# Designing a minibinder for a SnoaL-like protein

The target is a SnoaL-like domain-containing protein from Burkholderiaceae.

Target sequence: MMTQEEISSAERACCRLVDEYCYAVDDCDADRFVEVFTADAVWDREGHAPLTGHEQLRAFFTGRRTDITTLHLCSNVLVNVLDADSATGRSYVTVFRSEGLAHREGLPPAIPDLVAQYTDDYRRTAHGWRIARRKVSVRFRGKG

Starting binder sequence: DEEEDEELAELLERFRELLQSGDLSEEEKRELLAEVAQRLYRRAFRMSSERGLDEEEMREIMQRIRDQLEELANDAGLEWFWWYEII

This is the structural model for those sequences.
Amino acid sequence: MMTQEEISSAERACCRLVDEYCYAVDDCDADRFVEVFTADAVWDREGHAPLTGHEQLRAFFTGRRTDITTLHLCSNVLVNVLDADSATGRSYVTVFRSEGLAHREGLPPAIPDLVAQYTDDYRRTAHGWRIARRKVSVRFRGKG
Amino acid sequence: DEEEDEELAELLERFRELLQSGDLSEEEKRELLAEVAQRLYRRAFRMSSERGLDEEEMREIMQRIRDQLEELANDAGLEWFWWYEII
Repeated sequence: MMTQEEISSAERACCRLVDEYCYAVDDCDADRFVEVFTADAVWDREGHAPLTGHEQLRAFFTGRRTDITTLHLCSNVLVNVLDADSATGRSYVTVFRSEGLAHREGLPPAIPDLVAQYTDDYRRTAHGWRIARRKVSVRFRGKG
Repeated sequence: DEEEDEELAELLERFRELLQSGDLSEEEKRELLAEVAQRLYRRAFRMSSERGLDEEEMREIMQRIRDQLEELANDAGLEWFWWYEII
């Protein structure tokens, strides 16, 4: 039986993973990106084949275009702790996206590229909490 | 190696023909393109495992795959295809 303090600590750790993911993507940091996931994690964009495990996640991440700048704003984060080692979560993400280096000479318009929902499973590992599964469901798209 | 590359090129050409047929709905075209993407990525992951590719080599391969998928999406009349981006 978990104490209320243990539940709150787990919630904070899982919420931190939501933010760490967003910064890792926006900072183009492949090591930080894969580290937010369990070794056997599933990244599952609705309507597409899932990516499974650090090898596939890293390969997909490092193959990204280098002339794209993104900013992920995560919000409405709710975490439900199930037990000492597992939790679920849901959140929204608003993504801004700019192509090329034009933003260095002037700011791009503040128009979202998309809004999506994350549906997550979290697991406590020997090294802390990690994302075991993330489902991404796009709900709104910008014109691009 | 050369024979395998030729088989992949032929496979991609056949998928291009299917995407351009005009008989598929927009949803069906996106589903087909997702299948093509999955096969291309699985091939790249297999190459990495078998040849021990470093991070730069994998980045170049994944970039070529992304470019091919973008071209296929454009040829199919899809306004955008972002599945290869991390969201």

All structures and outcomes below are computed predictions, and none has been tested experimentally.

## 1. Phe45Ala

Phe45, in the binder's second helix, has no assignable contacts because the starting design has no reliable placement on the target. Phe45Ala, compared with that design, produces equivalent predicted binding and is dropped. The placement remains uncertain, so this says little about the position.

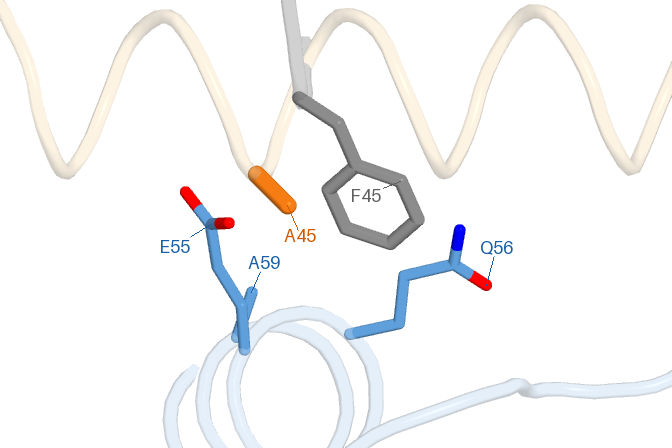
Phe45Ala near target Glu55, Gln56 and Ala59, with the old side chain gray, the new one orange and target residues blue. Each close-up shows one of several predicted models, with close polar atoms joined by dashes; only those that persist from model to model count as bonds in the text.

## 2. Tyr41Met/Ile87Pro

Tyr41 in helix 2 and Ile87, which ends the binder's C-terminal loop, likewise have no dependable contacts. The Tyr41Met/Ile87Pro variant is predicted to be a stronger binder and becomes the best design so far.

A defined pose emerges. Met41 rests against target Phe60, while Pro87 contacts target Trp43, Arg45, Leu114 and Val136 and hydrogen-bonds through its backbone to Tyr21 and Tyr118. Proline's rigid ring may suit this largely hydrophobic pocket, though either substitution could be responsible.

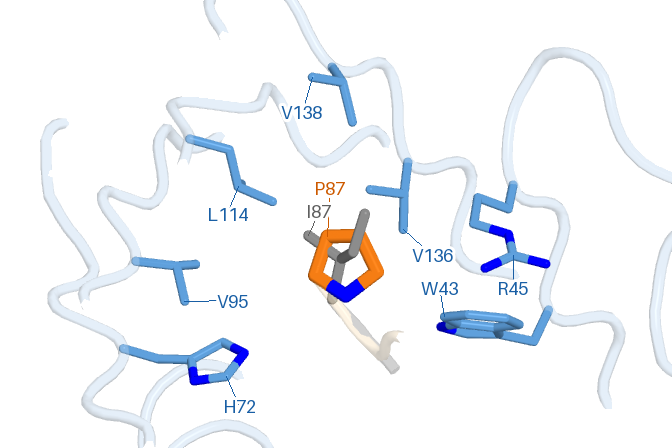
Ile87Pro among target Trp43, Arg45, Leu114 and Val136.

## 3. Met62Lys/Trp83Ile

Met62, in helix 3, touches target Ala59. The loop's Trp83 lies against target His48, its backbone bonding to target Arg45. If Met62Lys/Trp83Ile is applied, binding is expected to go down, so it is discarded. The pose becomes uncertain again, perhaps through lost nonpolar contact at either position.

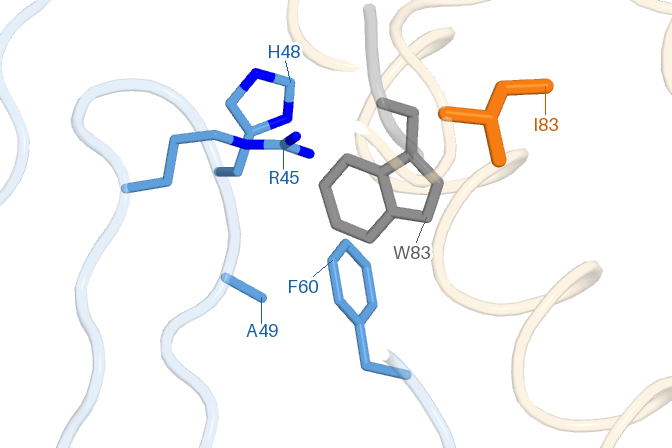
Trp83Ile near target Arg45, His48 and Phe60.

## 4. Glu31Tyr/Met62Lys

Glu31, in helix 2, has no lasting target contact, and Met62 still meets target Ala59. I read Glu31Tyr/Met62Lys as a predicted loss for binding, and it is not kept. Again no reliable pose results. Suspicion falls on the shared Lys62, whose charge may suit a small nonpolar partner poorly.

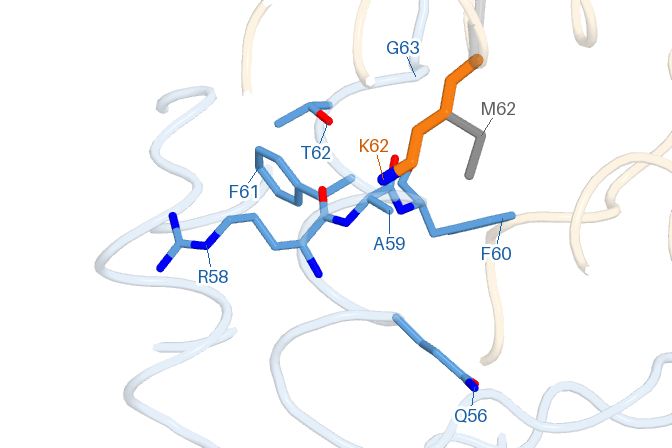
Met62Lys near target Ala59, Thr62 and Gly63, with the variant laid onto the earlier design's pose.

## 5. Glu6Arg/Ala34Ser

Neither Glu6 in helix 1 nor Ala34 in helix 2 consistently touches the target. Glu6Arg/Ala34Ser seems binding-neutral in the prediction and is left behind. Arg6 makes no steady contact, while Ser34 hydrogen-bonds to the backbone of target Ala49. An exposed hydrogen bond may add little because it replaces one with water.

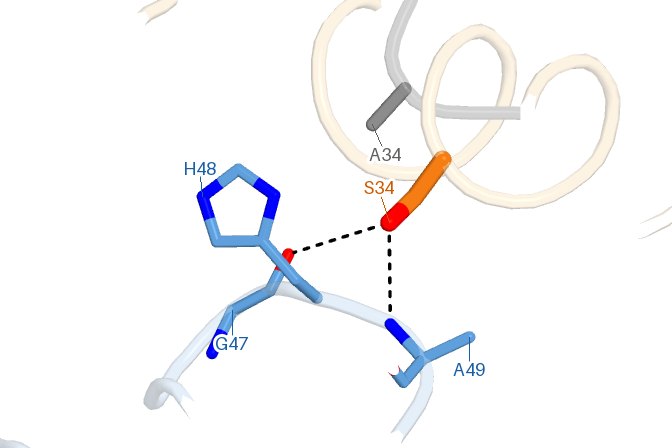
Ala34Ser beside target Gly47, His48 and Ala49.

## 6. Ala34Ser/Phe45Leu/Tyr84Thr

Ala34 has no steady partner, Phe45 touches target Gln56, and the loop's Tyr84 covers target Phe60 and Gly63. Ala34Ser/Phe45Leu/Tyr84Thr, compared with the best design so far, produces tighter predicted binding, and all three are carried forward.

Ser34 meets target His48, Leu45 spreads across target Glu55, Gln56 and Ala59, and Thr84 only grazes target Arg45 and Arg64. Binder Met41 also reaches target Gln56. Replacing bulky rings may let the binder settle against the target's helix, but the individual contributions are unresolved.

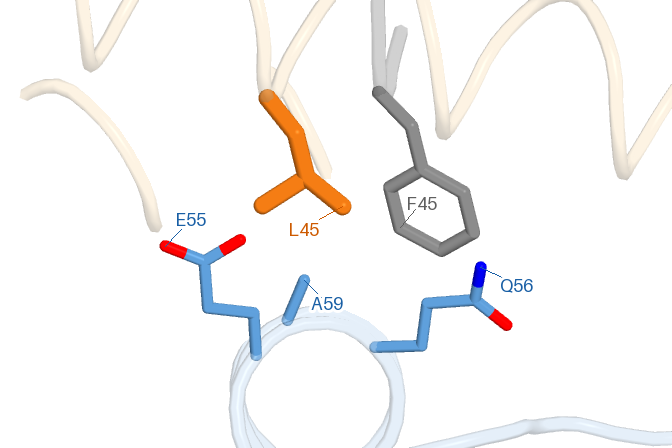
Phe45Leu beside target Glu55, Gln56 and Ala59.

## 7. Glu31Tyr

Glu31 still lacks a stable partner. The Glu31Tyr variant is a stronger binder in the model and becomes the best design so far. Tyr31 lies along the target loop at Gly47, His48 and Ala49, where a flat ring probably covers surface that glutamate left open. Binder Thr84 also settles against target Gly63 and Arg64. This result strengthens the suspicion of Lys62 in variant 4.

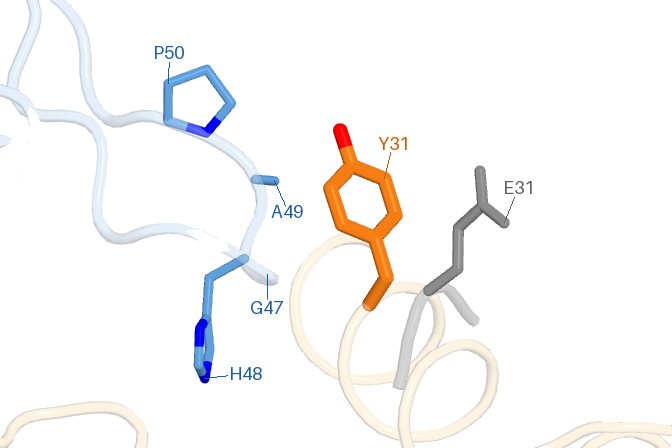
Glu31Tyr beside target Gly47, His48, Ala49 and Pro50.

## 8. Gln38Tyr

Gln38, in helix 2, hydrogen-bonds to the backbone of target Pro50. With Gln38Tyr applied, binding is expected to fall sharply, and glutamine stays. Tyr38 contacts target Leu51 and hydrogen-bonds to Gln56, but the binder's Tyr31, Met41 and Leu45 lose contact with target Gly47, Gln56 and Glu55, respectively. The bulky ring may push the helix out of position.

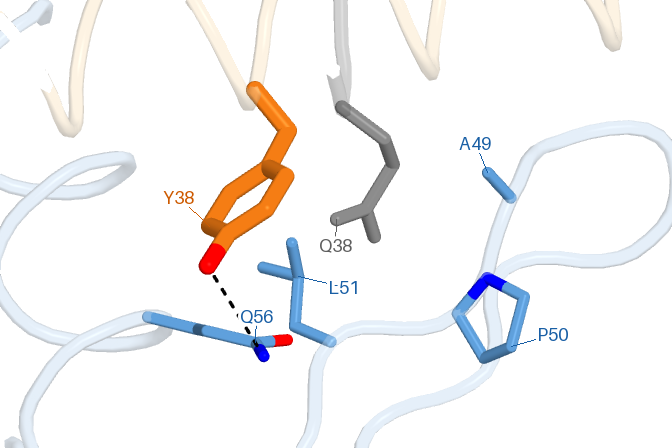
Gln38Tyr near target Pro50, Leu51 and Gln56.

## 9. Met41Ser/Arg66Gln/Pro87Trp

Met41 touches target Leu51, Gln56, Ala59 and Phe60. Arg66, in helix 3, bonds to the backbone of target Gly63 and leans on Arg65, while Pro87 occupies its pocket. I see Met41Ser/Arg66Gln/Pro87Trp as a large predicted loss, and it is dropped.

Ser41 and Gln66 disengage, plausibly because they are too short. Trp87 keeps the backbone bonds but trades target Trp43 for Val138. Any of these changes could contribute.

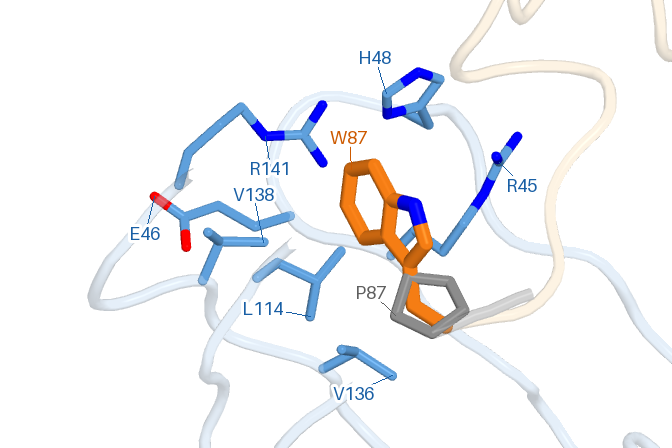
Pro87Trp near target Arg45, Leu114, Val136 and Val138.

## 10. Leu69Met/Trp82His

Leu69, in helix 3, makes no steady target contact. The loop's Trp82 lies against target Arg97 and Arg141, its backbone bonding to target Arg45. Leu69Met/Trp82His seems to help predicted binding, and both are kept.

Met69 stays off the interface, and His82 retains only the backbone bond. However, binder Glu85 gains a salt bridge to target Arg45, and binder Ile86 regains a contact with target Trp43. A smaller ring may let the loop seat better, though Met69 could act indirectly.

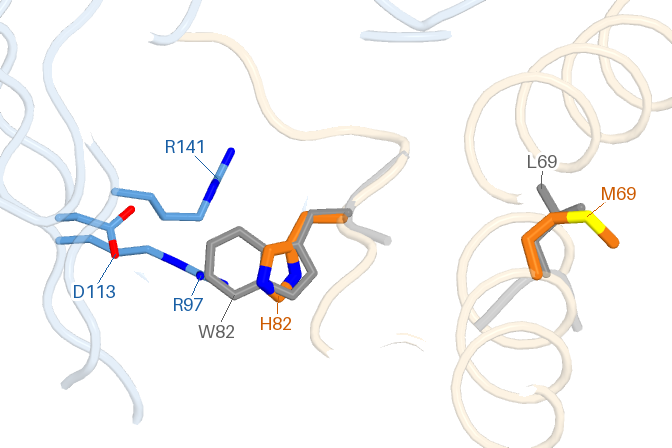
Trp82His and Leu69Met, with target Arg97, Asp113 and Arg141.

## 11. Val36Leu/Arg42Val/Met62Lys

In helix 2, Val36 has no regular partner and Arg42 brushes target Gln56, while Met62 in helix 3 touches target Ala59. Val36Leu/Arg42Val/Met62Lys produces looser predicted binding than the best design so far and is discarded.

Leu36 stays disengaged, Val42 meets target Glu55, Gln56 and Ala59, and Lys62 shifts to bond with the backbone of target Thr62. Binder Gln38 loses its hydrogen bonds to target Pro50 and Gln56, suggesting that the helices have slipped.

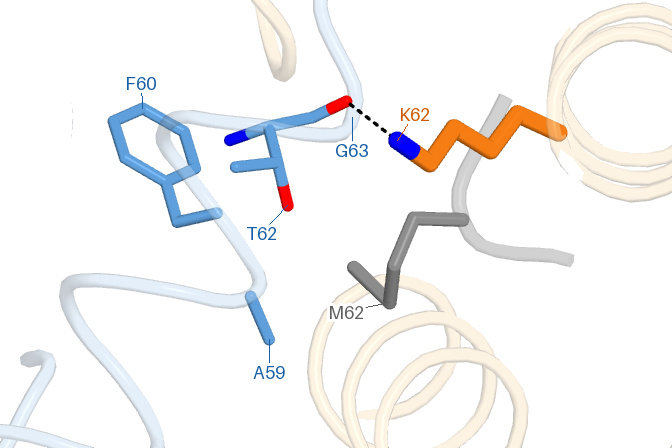
Met62Lys near target Ala59, Thr62 and Gly63.

## 12. Gln38Ile

Gln38 hydrogen-bonds to target Gln56 and the Pro50 backbone. The Gln38Ile variant is an equivalent binder in the model and is not adopted. Ile38 nestles against target Ala49 and Leu51, so nonpolar contact apparently compensates for the lost bonds. Considered alongside tyrosine, this suggests that size matters more than polarity here.

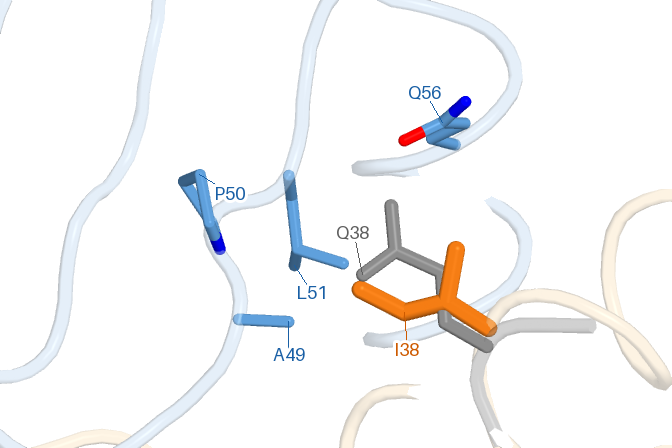
Gln38Ile near target Ala49, Pro50, Leu51 and Gln56.

## 13. Met58Glu/Met62Lys

In helix 3, Met58 skims target Ala59 and Thr62, and Met62 rests on Ala59. If Met58Glu/Met62Lys is applied, binding is expected to go down, so both methionines stay. Glu58 only grazes target Thr62. Lys62 again leaves target Ala59 for the Thr62 backbone, and binder Gln38 again loses its original hydrogen bonds. Lysine is a likely cause, although it is never tried alone.

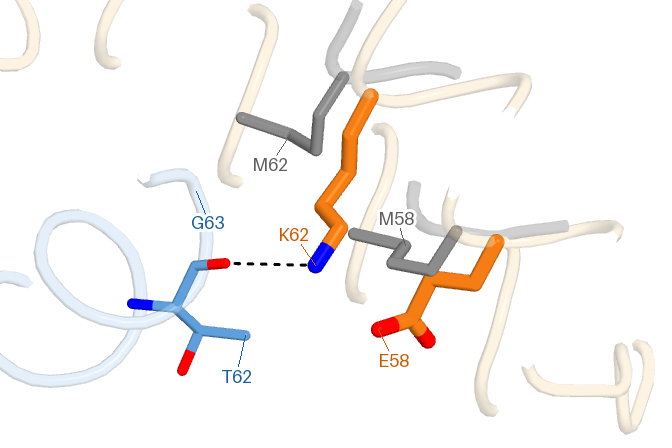
Met62Lys and Met58Glu near target Thr62 and Gly63, with the old binder laid onto the new pose.

## 14. Arg14Gln/Leu45Ala/Arg59Lys

Arg14, in helix 1, is off the interface. Leu45 spans target Glu55, Gln56 and Ala59, and Arg59 in helix 3 touches target Thr62. I count Arg14Gln/Leu45Ala/Arg59Lys as a large predicted loss, and it is not kept.

Gln14 and Lys59 make no steady contact, and Ala45 reaches only target Ala59. The shortened side chain at 45 may leave a gap. Alanine made no clear difference in variant 1, but there was then no defined interface to lose.

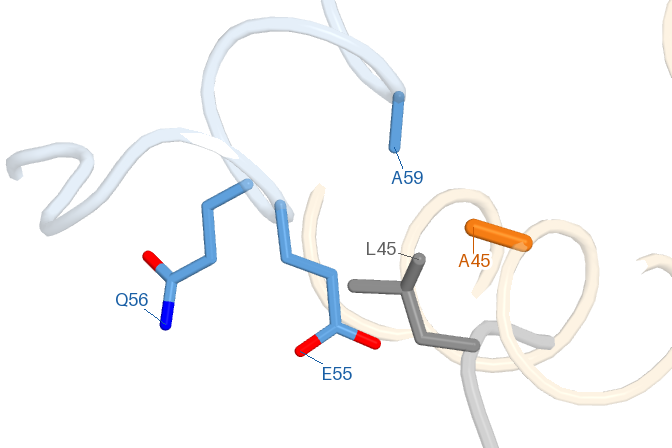
Leu45Ala beside target Glu55, Gln56 and Ala59.

## 15. Arg59Lys/Ile86Val

Arg59 touches target Thr62, while the loop's Ile86 sits among target Tyr21, Val25, Phe33, Trp43, Phe60, Phe61 and Arg64. Arg59Lys/Ile86Val seems binding-neutral in the model and is not carried forward.

Lys59 brushes target Thr62 and Thr66. Val86 loses target Tyr21, Trp43 and Phe61 but keeps the rest, including its backbone bond to His72, which may be enough. The tolerance of Lys59 points further toward Ala45 in variant 14.

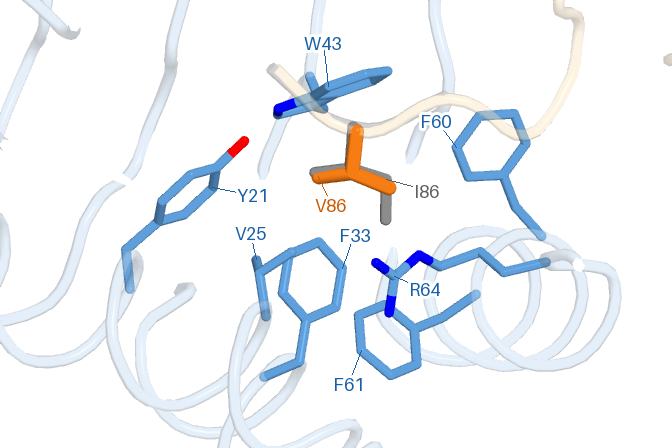
Ile86Val among target Tyr21, Val25, Phe33, Trp43, Phe60 and Phe61.

## 16. Arg30Val

Arg30, in helix 2, makes only glancing contact with target Gly47 and His48. Arg30Val produces equivalent predicted binding, and arginine stays. Val30 rests against target His48, but this peripheral contact probably buries too little surface to matter.

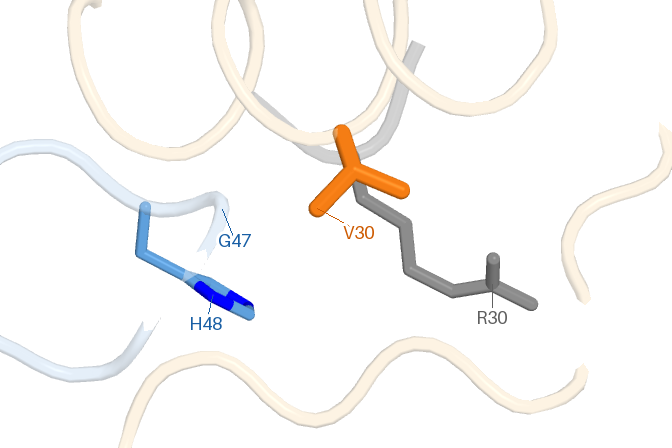
Arg30Val near target Gly47 and His48.

## 17. Trp83Ile

Trp83 now lies against target Phe60, its backbone bonding to target Arg45. The Trp83Ile variant is predicted to be a weaker binder and is dropped. Ile83 keeps the backbone bond but loses target Phe60, suggesting that the large aromatic ring supplies useful contact. This substitution may therefore have contributed in variant 3 too.

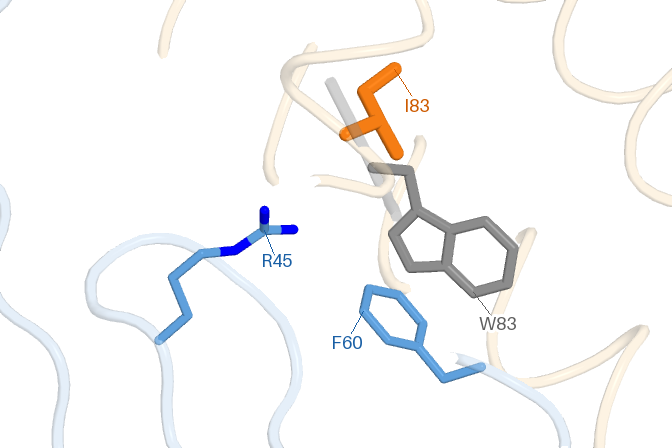
Trp83Ile near target Arg45 and Phe60.

## 18. Arg30Thr/Gln38Glu/Pro87His

Arg30 skims target Gly47 and His48, Gln38 bonds to target Pro50 and Gln56, and Pro87 fills its pocket. With Arg30Thr/Gln38Glu/Pro87His applied, binding is expected to go down, and the variant is discarded.

Thr30 touches target His48. Glu38 loses both hydrogen bonds, as a carboxylate cannot donate to a backbone carbonyl. His87 loses target Trp43 and Val136, and binder Glu85 exchanges its salt bridges to target Arg45 and Arg141 for one to Arg97. Either Glu38 or His87 could account for the decline.

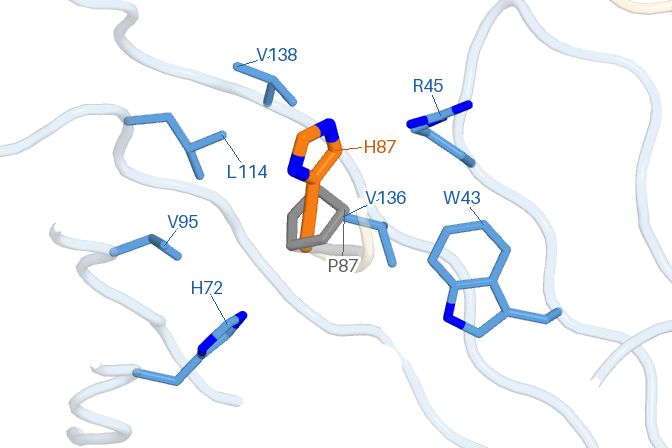
Pro87His near target Trp43, Arg45, Leu114 and Val136.

## What this target wants from a binder

The best design overall is variant 10, which carries Glu31Tyr/Ala34Ser/Tyr41Met/Phe45Leu/Leu69Met/Trp82His/Tyr84Thr/Ile87Pro. It has a confidently modelled interface and far better predicted binding than the start.

Final binder sequence: DEEEDEELAELLERFRELLQSGDLSEEEKRYLLSEVAQRLMRRALRMSSERGLDEEEMREIMQRIRDQMEELANDAGLEWFHWTEIP

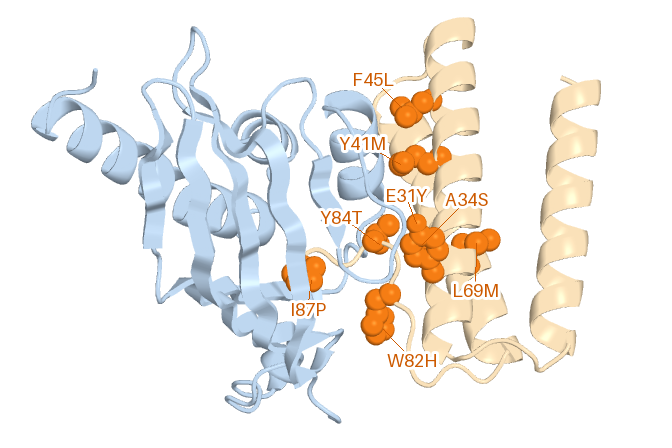
The final complex, with the target pale blue, the binder pale orange and side chains that differ from the start as orange spheres.

The predictions favor a C-terminal loop that reaches into the target's hydrophobic pocket, with a branched nonpolar residue at binder position 86 and compact proline at 87. Its backbone bonds to target Tyr21, Arg45, His72 and Tyr118. Binder Trp83 supplies an aromatic ring against target Phe60, and binder Glu85 pairs with target Arg45 and Arg141. The smaller His82 and Thr84 each arrive alongside other substitutions.

On binder helix 2, the predictions favor tyrosine at 31, medium-sized glutamine or isoleucine at 38, and nonpolar Met41 and Leu45 against the target helix bearing Gln56 and Ala59. On helix 3, they favor keeping Met62 against target Ala59, and Arg66 reaching the backbone of target Gly63 and Arg64.

The clearest substitutions to avoid are tyrosine at 38 and isoleucine at 83, each of which lowers predicted binding alone. Lysine at 62 accompanies a predicted loss every time it appears. Very short side chains at 41 or 45, glutamine at 66, glutamate at 38 and aromatic rings at 87 are also suspect, though that evidence comes only from combined substitutions.